Antibody variants against a Microbacteriaceae NIPSNAP domain-containing protein

The target, a NIPSNAP domain-containing protein from Microbacteriaceae: MNGAVVEIRRYIAHPGKRAELAKYMDRVVIPFVQARGVEVTASLLDQTDENAYIWIRSFQDESDRERKYEAIYQNPEWVETIAPVVSGLMDFDRAVITIASPTIE

The starting antibody Fv, with heavy (HC) and light (LC) chains each numbered sequentially: VH: QVQLQQPGADLVRPGVSVKLSCKASGYTSTKQATNWVKQRPGQGLEWIGMIYAARGIIRLSQKFKDKATLTVDKSSSTAYMQLSSPTSEDSAVYYCARGEKDSYLMVYWGQGTLVTVSA VL: DIVLTQSPASLTVSLGQRATISCRASKSLFLEFYNALEWYQQKPGQPPKLLIYRASKLASGIPARFSGSGSRTDFTLTINPVEADDVATYYCQQYFFTPHTFGGGTKLEIK

Structure prediction before any mutation:
């Protein structure tokens, strides 16, 4: 498991939009990244902040993360469809991405 | 290596629709996004829209919603933009631009077609 | 529509000096970890040429004397040192939201 990378992504939905964000994440975004080889290990609602959505992705190492980032974020469907929809549901300036190494295999 | 071929000029009568072509050489796929960009003489660049046929995605600037129609002929590797009801305001150079497979980046550009709408 | 305001409209510099071109967006272009902003060079009679993508990444085949910086609403293209071949008009472009829009352009000349 040397070099394994876990991403914890915390999104703050626009007021009233968290349920719609989670639905779009589960139905569109997660399948889209999974089709490009990303392992998604959790899709979660924060129980203390009603606007917070959390999802967790993992990669074999940083090089694997970089390749999959290019496959996802250069894709015209991301640019023209997915990102615009997500921007209407959450605040990108308040998103927090934590990059971590796993301690348990 | 991708090269985008556009006719150099097209003289168009007002009101008669014109279909501009953008033919890719050396590679054939629906997985490239083709963008169209307008530039009137001595003026800046204006994005018209894009087509990504692999996913059935077409996006147009609202300004061009009723003016431009974007299509792709997969068998000839040719993207098209049709201008409806041209007026003198449509006289411009029209560029096509595209990226690598499944990439939004406009790294390959045609030389542009100068459209002149006559009186 | 997202408006991109470039300044200055025209810039004259000496060979070997630094040129700085500004682009301001009417809305944040930030997408979690990158900004949806590109820089293009256009010489007379030629199509535009991609220089910088994601605000700061150098496109393939572009000399390292070109660089991009900035975030959210304020972006800068830097050319250092300026060479004779750099005489052109420079455009920023956003792809954060449809329609994709260009700045008004900055013409670079050498004195």
């Amino acid at each position: 498991m040397n070099g394994a990378v876990v991403e914890i992504r915390r999104y703050i939905a626009h007021p009233g939009k968290r349920a719609e964000l989670a639905k779009y994440m589960d139905r569109v975004v997660i399948p889209f990244v999974q089709a490009r080889g990303v392992e998604v290990t959790a899709s979660l609602l924060d129980q203390t902040d009603e606007n917070a959505y959390i999802w967790i992705r993992s990669f074999q190492d940083e090089s694997d993360r970089e390749r999959k980032y290019e496959a996802i974020y250069q894709n015209p469907e991301w640019v023209e469809t997915i990102a615009p929809v997500v921007s209407g549901l959450m605040d990108f300036d308040r998103a927090v991405i934590t990059i971590a190494s796993p301690t348990i295999e | 290596q991708v090269q985008l071929q556009q006719p150099g000029a097209d003289l168009v009568r007002p009101g008669v629709s014109v279909k501009l072509s953008c033919k890719a050489s050396g590679y054939t796929s629906t997985k490239q996004a083709t963008n169209w960009v307008k530039q009137r003489p001595g003026q800046g660049l204006e994005w018209i829209g894009m087509i990504y046929a692999a996913r059935g995605i077409i996006r147009l600037s609202q300004k061009f919603k009723d003016k431009a129609t974007l299509t792709v002929d997969k068998s000839s590797s040719t993207a098209y933009m049709q201008l409806s009801s041209p007026t003198s305001e449509d006289s411009a150079v029209y560029y096509c631009a595209r990226g690598e497979k499944d990439s939004y980046l406009m790294v390959y550009w045609g030389q542009g077609t100068l459209v002149t709408v006559s009186a | 529509d997202i408006v991109l305001t470039q300044s200055p409209a025209s810039l004259t510099v000496s060979l070997g000096q630094r040129a700085t071109i500004s682009c301001r967006a009417s809305k944040s272009l930030f997408l979690e970890f990158y900004n949806a902003l590109e820089w293009y060079q256009q010489k007379p009679g030629q199509p535009p040429k991609l220089l910088i993508y994601r605000a700061s990444k150098l496109a393939s085949g572009i000399p390292a004397r070109f660089s991009g910086s900035g975030s959210r609403t304020d972006f800068t293209l830097t050319i250092n040192p300026v060479e004779a071949d750099d005489v052109a008009t420079y455009y920023c472009q956003q792809y954060f939201f449809t329609p994709h829009t260009f700045g008004g352009g900055t013409k670079l000349e050498i004195k």

All structures and binding outcomes here are computed predictions, not measurements.

1. HC Ile57 rests against target Glu77, and LC Phe33 against target Tyr69 and Tyr73. Does HC I57F with LC F33I sacrifice binding strength? Result: Yes, predicted strength is sacrificed, and the starting design remains the parent, the best design so far. HC Phe57 spreads onto target Pro76 and Glu80, while LC Ile33 still meets both tyrosines. These contacts do not explain the loss.

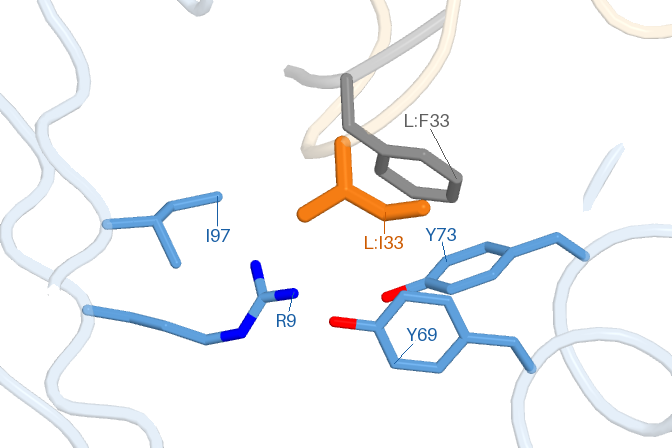
LC F33I beside target Tyr69 and Tyr73, with the old side chain gray, the new one orange and target residues blue. In every panel, a dashed line is a polar contact in that particular model; only those that persist from model to model count as bonds in the text.

2. HC Tyr52 lies against target Pro76, HC Arg55 forms a salt bridge with target Glu77, and HC Asp102 grazes target Gln74 to Pro76. How would you characterise the outcome of HC Y52R, R55K and D102A? Result: Greatly impaired predicted binding. The variant cannot be placed on the target with confidence, so its contacts offer no explanation. The parent stays.

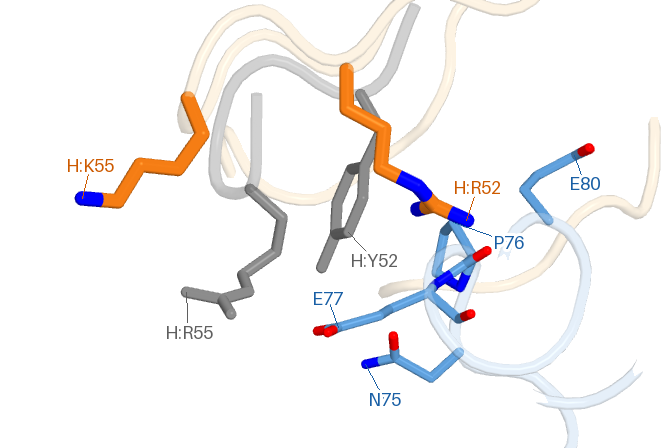
HC Y52R and R55K laid onto the parent's pose, near target Pro76 and Glu77.

3. HC Ile57 touches target Glu77, and LC Leu31 touches target Phe92. Does binding survive HC I57Y and LC L31H intact? Result: No, it is predicted to weaken, and both swaps are dropped. The antibody sits differently, with HC Tyr57 on target Glu62 and LC His31 on target Tyr69. Polar histidine may suit the Phe92 surface less well than leucine, though either swap could be responsible.

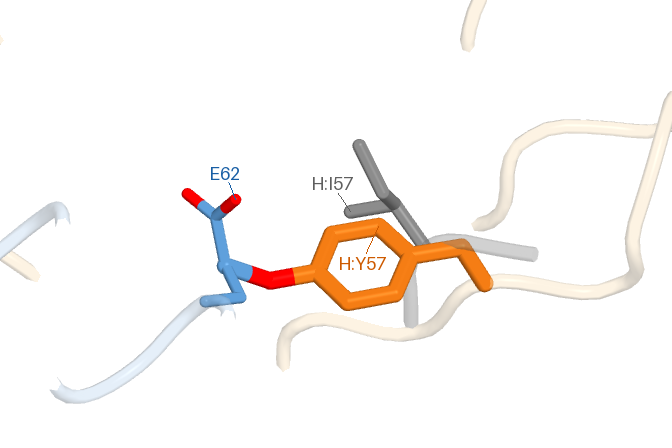
HC I57Y near target Glu62, with the parent laid onto the variant's pose.

4. HC Tyr52 covers target Pro76, and HC Leu105 meets target Gln74. True or false: HC Y52G with L105I changes the parent's binding very little. Result: False; modelled binding deteriorates sharply, so the parent stands. The pose changes, and neither new residue keeps a stable contact. Aromatic rings pack well against proline, and glycine plausibly removes that support.

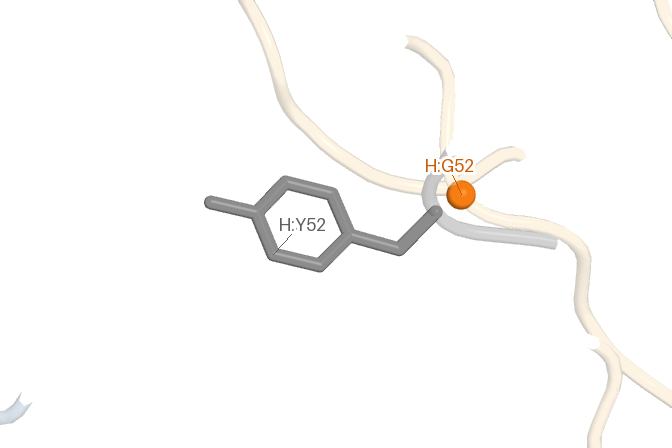
HC Y52G, with the parent laid onto the variant's pose and no target residue close enough to draw.

5. HC Met50 contacts target Glu80, while LC Tyr34 leans on target Tyr73 and hydrogen-bonds to Trp78. Suppose someone swaps in HC M50K and LC Y34W. Is that an upgrade? Result: No, a large predicted downgrade, and it is discarded. In an altered pose, HC Lys50 has no lasting partner and LC Trp34 meets target Phe92. Burying a charge or losing the tyrosine hydroxyl could have upset the original fit.

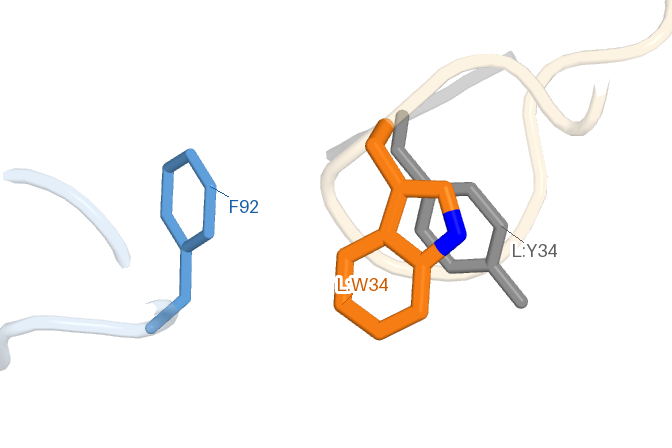
LC Y34W near target Phe92, with the parent laid onto the variant's pose.

6. HC Asp102 brushes target Gln74 to Pro76, and LC Phe33 lies against target Tyr69 and Tyr73. How would binding shift with HC D102N and LC F33D? Result: It is predicted to strengthen, and this variant becomes the parent. LC Asp33 forms a salt bridge with target Arg65, hydrogen-bonds to Tyr69 and touches Ile97, which may outweigh repulsion from nearby target Glu7. HC Asn102 stays peripheral, though shedding a negative charge near an acidic stretch could also help.

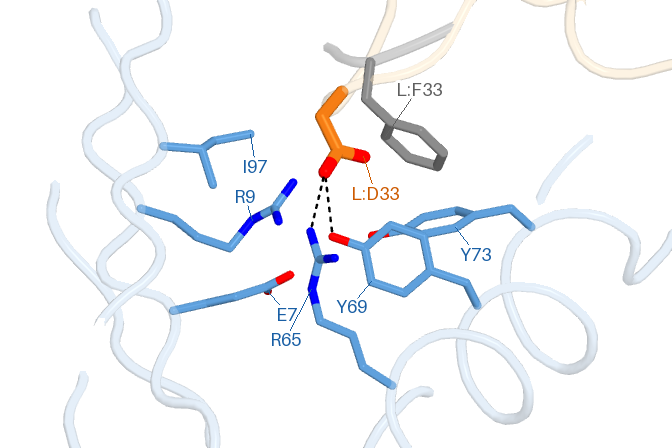
LC F33D among target Glu7, Arg65, Tyr69 and Ile97.

7. LC Leu31 contacts target Phe92, and LC Thr98 only skims target Glu80. Does LC L31I with T98S sacrifice binding strength? Result: No, computed strength is roughly preserved, and the parent is retained. LC Ile31 reaches target Trp78 as well as Phe92, while LC Ser98 has no steady partner. Both swaps conserve side-chain character, probably why little changes.

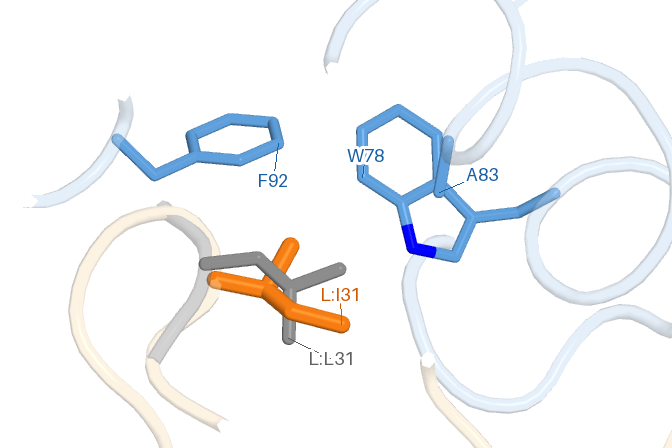
LC L31I beside target Trp78, Ala83 and Phe92.

8. LC Phe30 and Phe96 both touch target Phe92, the latter also reaching target Ser87. How would you characterise the outcome of LC F30N and F96I? Result: Essentially unchanged predicted binding, so neither swap is kept. LC Asn30 hydrogen-bonds to target Asp93 and the Phe92 backbone, while LC Ile96 loses steady contact. The polar bonds may offset lost packing, or neither ring may have contributed much.

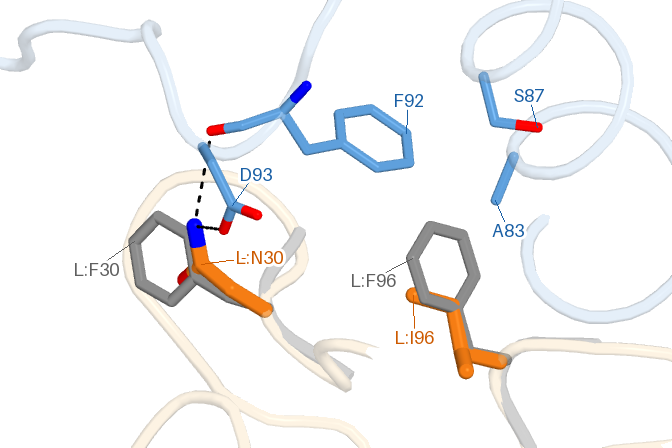
LC F30N and F96I near target Ser87, Phe92 and Asp93.

9. HC Tyr52 sits on target Pro76, and HC Leu105 on target Gln74. Does binding survive HC Y52R and L105M intact? Result: No, modelled binding weakens greatly, and the parent stays. HC Arg52 gains salt bridges to target Glu77 and Glu80, and HC Met105 still touches Gln74. However, HC Ala33, Ile57 and Arg59 lose their earlier packing, suggesting that new charge pairs cannot make up for a disturbed fit.

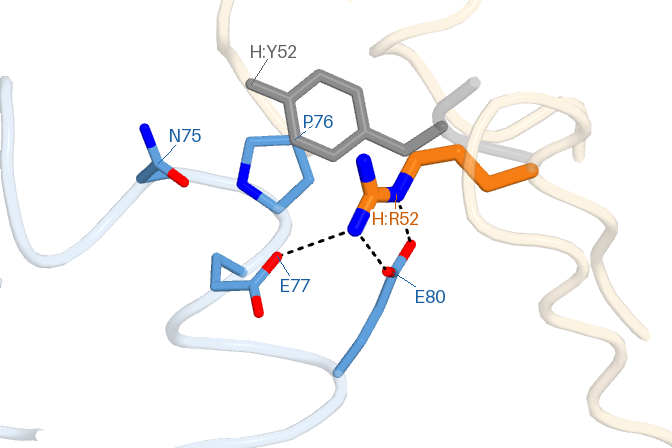
HC Y52R beside target Pro76, Glu77 and Glu80.

10. HC Ala33 touches target Pro76. LC Glu32 pairs with target Arg9 and hydrogen-bonds to Tyr11 and Tyr73, while LC Tyr53 hydrogen-bonds to target Glu70. True or false: HC A33M with LC E32L and Y53T changes binding very little. Result: False; predicted binding deteriorates, and the swaps are dropped. HC Met33 extends to target Glu80, but LC Leu32 merely packs against target Tyr11 and Phe92, and LC Thr53 loses steady contact. The missing polar bonds are a likely cost.

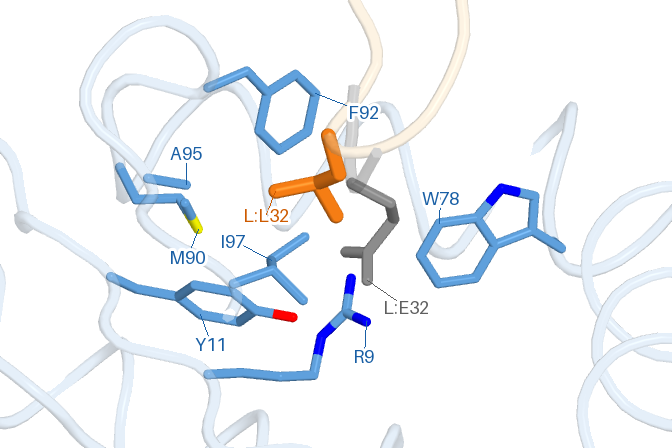
LC E32L among target Arg9, Tyr11 and Phe92.

11. HC Arg59 hydrogen-bonds to target Thr81 and the Glu80 backbone, and LC Asp33 engages target Arg65 and Tyr69. Suppose someone swaps in HC R59T and LC D33F. Is that an upgrade? Result: No, a predicted downgrade, leaving the parent in place. HC Thr59 scarcely reaches target Glu80, and LC Phe33 returns to target Tyr69 and Tyr73. Both swaps give up polar bonds, so both may contribute.

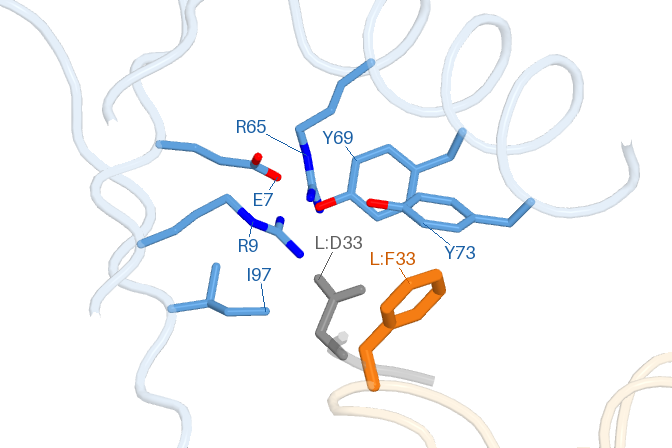
LC D33F among target Arg65, Tyr69 and Tyr73.

12. LC Phe30 rests on target Phe92, and LC Tyr95 on target Val79. How would binding shift with LC F30I and Y95T? Result: It is expected to strengthen, making this the new parent. LC Ile30 keeps the Phe92 contact, while LC Thr95 only grazes Val79. HC Ile57 gains packing against target Glu80, and HC Ser103 against target Gln74, so smaller LC side chains may let the HC loops settle closer.

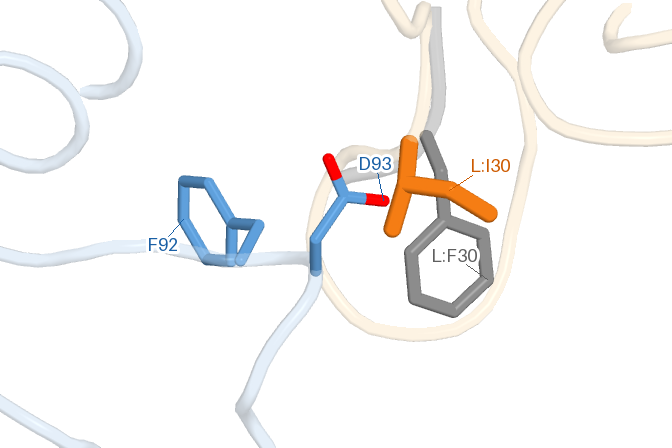
LC F30I beside target Phe92 and Asp93.

13. HC Tyr104 touches target Gln74 and Val79, bonding backbone to backbone with Gln74. LC Glu32 pairs with target Arg9, and LC Phe96 skims target Ser87. Does HC Y104V with LC E32D and F96Y sacrifice binding strength? Result: Yes, computed strength falls, and the parent stands. HC Val104 keeps the backbone bond, LC Asp32 keeps the salt bridge, and LC Tyr96 remains marginal. HC Ser103 loses its hold on target Gln74, perhaps because the neighbouring tyrosine helped position it.

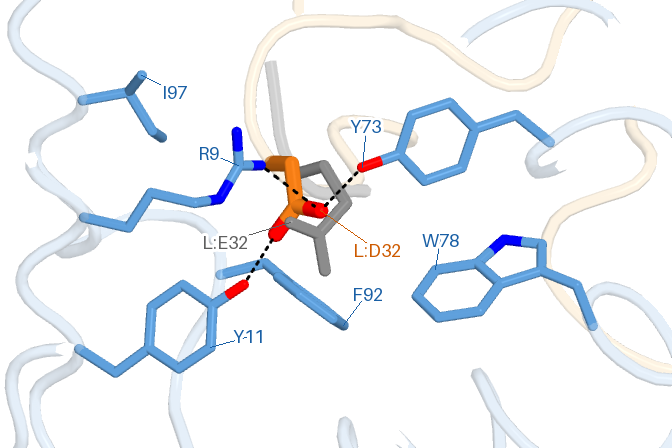
LC E32D among target Arg9, Tyr11 and Tyr73.

14. HC Arg55 pairs with target Glu77, and LC Leu31 touches target Ala83 and Phe92. LC Glu32 bonds to target Arg9 and Tyr11. How would you characterise the outcome of HC R55K with LC L31I and E32D? Result: Improved predicted binding, and all three swaps carry forward. Both salt bridges persist, LC Ile31 adds target Trp78, and LC Asp32 adds a hydrogen bond to target Tyr73 and contact with Ile97. Each swap appears earlier in a variant that brings no gain, so the accompanying changes seem to matter.

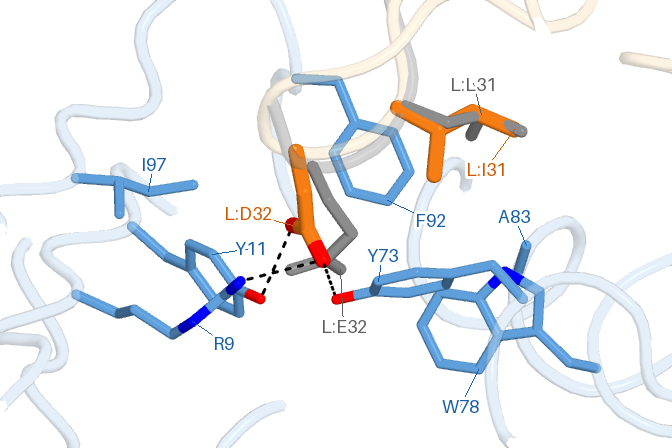
LC E32D and L31I among target Arg9, Tyr11, Tyr73, Trp78 and Phe92.

15. HC Tyr52 meets target Pro76, HC Leu105 meets target Gln74, and LC Phe97 covers target Pro84. Does binding survive HC Y52W and L105D with LC F97S intact? Result: No, it is predicted to weaken severely, so the parent stays. HC Trp52 touches target Pro76 and Glu77, but HC Ala33, Lys55 and Ile57 lose packing there, possibly through crowding. HC Asp105 hydrogen-bonds to Gln74, and LC Ser97 lets go of Pro84. Any of the swaps could contribute.

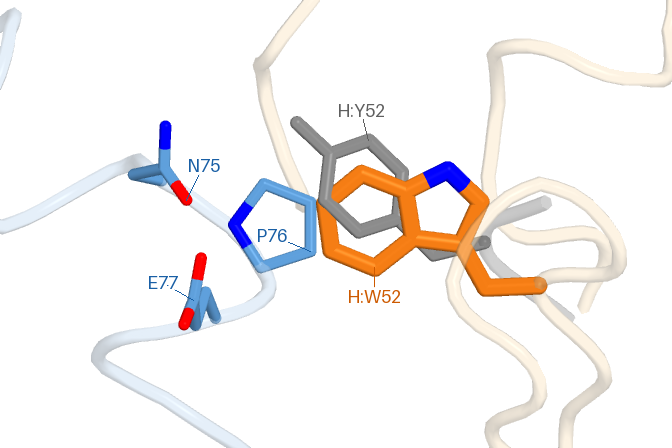
HC Y52W beside target Asn75, Pro76 and Glu77.

16. HC Ser103 and Tyr104 hydrogen-bond to target Gln74. That tyrosine also contacts target Val79, which LC Thr95 brushes. True or false: HC S103Y and Y104G with LC T95D change binding very little. Result: False; modelled binding deteriorates greatly, and the variant is discarded. HC Tyr103 lies along target Glu70, Ala71 and Gln74 without serine's hydrogen bond, and HC Gly104 keeps only the backbone bond. A looser loop may hurt, as may charged LC Asp95 against nonpolar Val79.

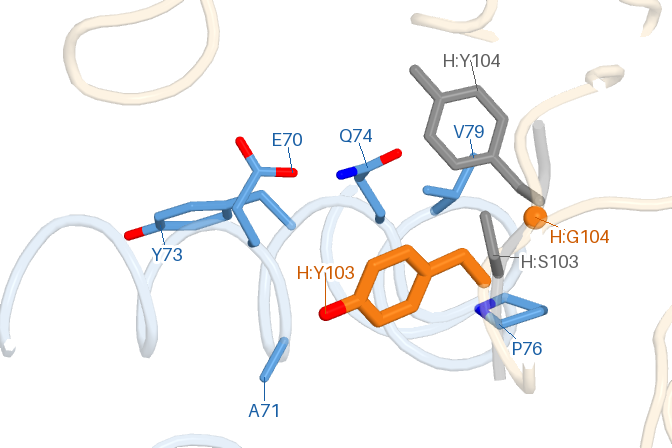
HC S103Y and Y104G near target Glu70, Gln74 and Val79.

17. HC Ser103 hydrogen-bonds to target Gln74, and LC Ile30 touches target Phe92 and Asp93. Suppose someone swaps in HC S103D and LC I30V. Is that an upgrade? Result: No, a computed downgrade, and neither swap is kept. HC Asp103 still bonds to Gln74, but LC Val30 loses Asp93 and LC Lys57 loses its salt bridge to target Glu70. Reduced packing and extra negative charge near an acidic surface are plausible causes.

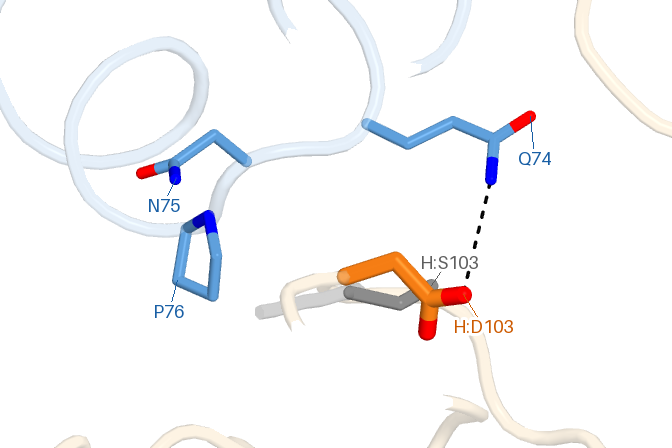
HC S103D beside target Gln74, Asn75 and Pro76.

18. LC Ser28 hydrogen-bonds to target Asp93, and LC Phe96 grazes target Pro84, Ser87 and Phe92. How would binding shift with LC S28A and F96V? Result: It is predicted to weaken, so the parent stands. Neither new residue holds a stable contact, and HC Arg59 trades its bond to target Thr81 for a salt bridge with Glu80. Losing the serine hydroxyl is a simple explanation, though it is not tested alone.

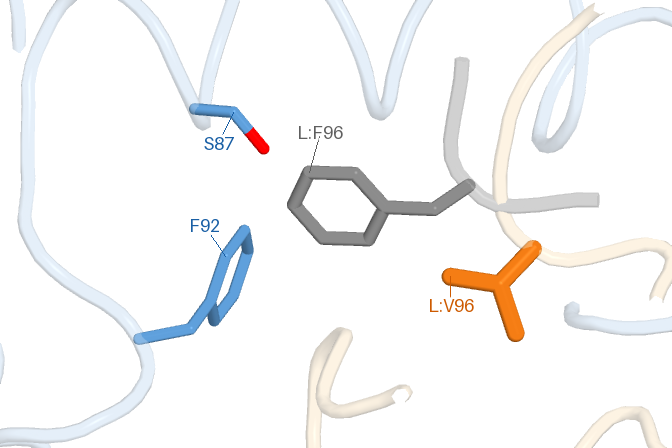
LC F96V near target Ser87 and Phe92.

The best design is variant 14, with a confidently modelled interface and far better predicted binding than the start. It carries HC R55K and D102N, and LC F30I, L31I, E32D, F33D and Y95T.

Its sequence: VH: QVQLQQPGADLVRPGVSVKLSCKASGYTSTKQATNWVKQRPGQGLEWIGMIYAAKGIIRLSQKFKDKATLTVDKSSSTAYMQLSSPTSEDSAVYYCARGEKNSYLMVYWGQGTLVTVSA VL: DIVLTQSPASLTVSLGQRATISCRASKSLIIDDYNALEWYQQKPGQPPKLLIYRASKLASGIPARFSGSGSRTDFTLTINPVEADDVATYYCQQTFFTPHTFGGGTKLEIK

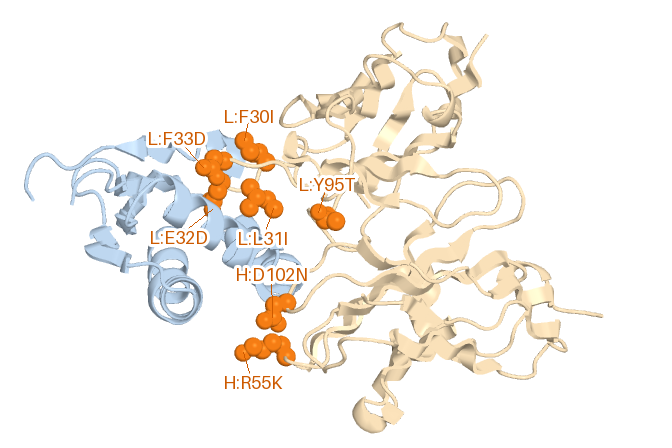
The whole final complex, with the target pale blue, the binder pale orange and side chains that differ from the start as orange spheres.

Because every variant combines swaps, the target's preferences at single positions are inferences. On LC, the predictions favor aspartates at 32 and 33, facing target Arg9, Arg65 and nearby tyrosines, and isoleucines at 30 and 31 around target Phe92. They also favor keeping the hydroxyls of LC Ser28, Tyr34 and Tyr53 for target Asp93, Trp78 and Glu70 respectively, the LC Phe97 ring on target Pro84, and a small, uncharged residue at LC 95.

On HC, the predictions favor Tyr52 and small Ala33 against target Pro76, with Met50, Ile57 and basic residues at 55 and 59 along target Glu77 to Thr81. HC Ser103, Tyr104 and Leu105 hold target Gln74 through hydrogen bonds and packing.

The predictions most clearly disfavor replacing HC Tyr52: every such variant fares far worse, although most also change HC Leu105. They also discourage aromatic rings at HC 57, acids at HC 103 or 105, a smaller residue at HC 104, and nonpolar replacements for the acids at LC 32 and 33.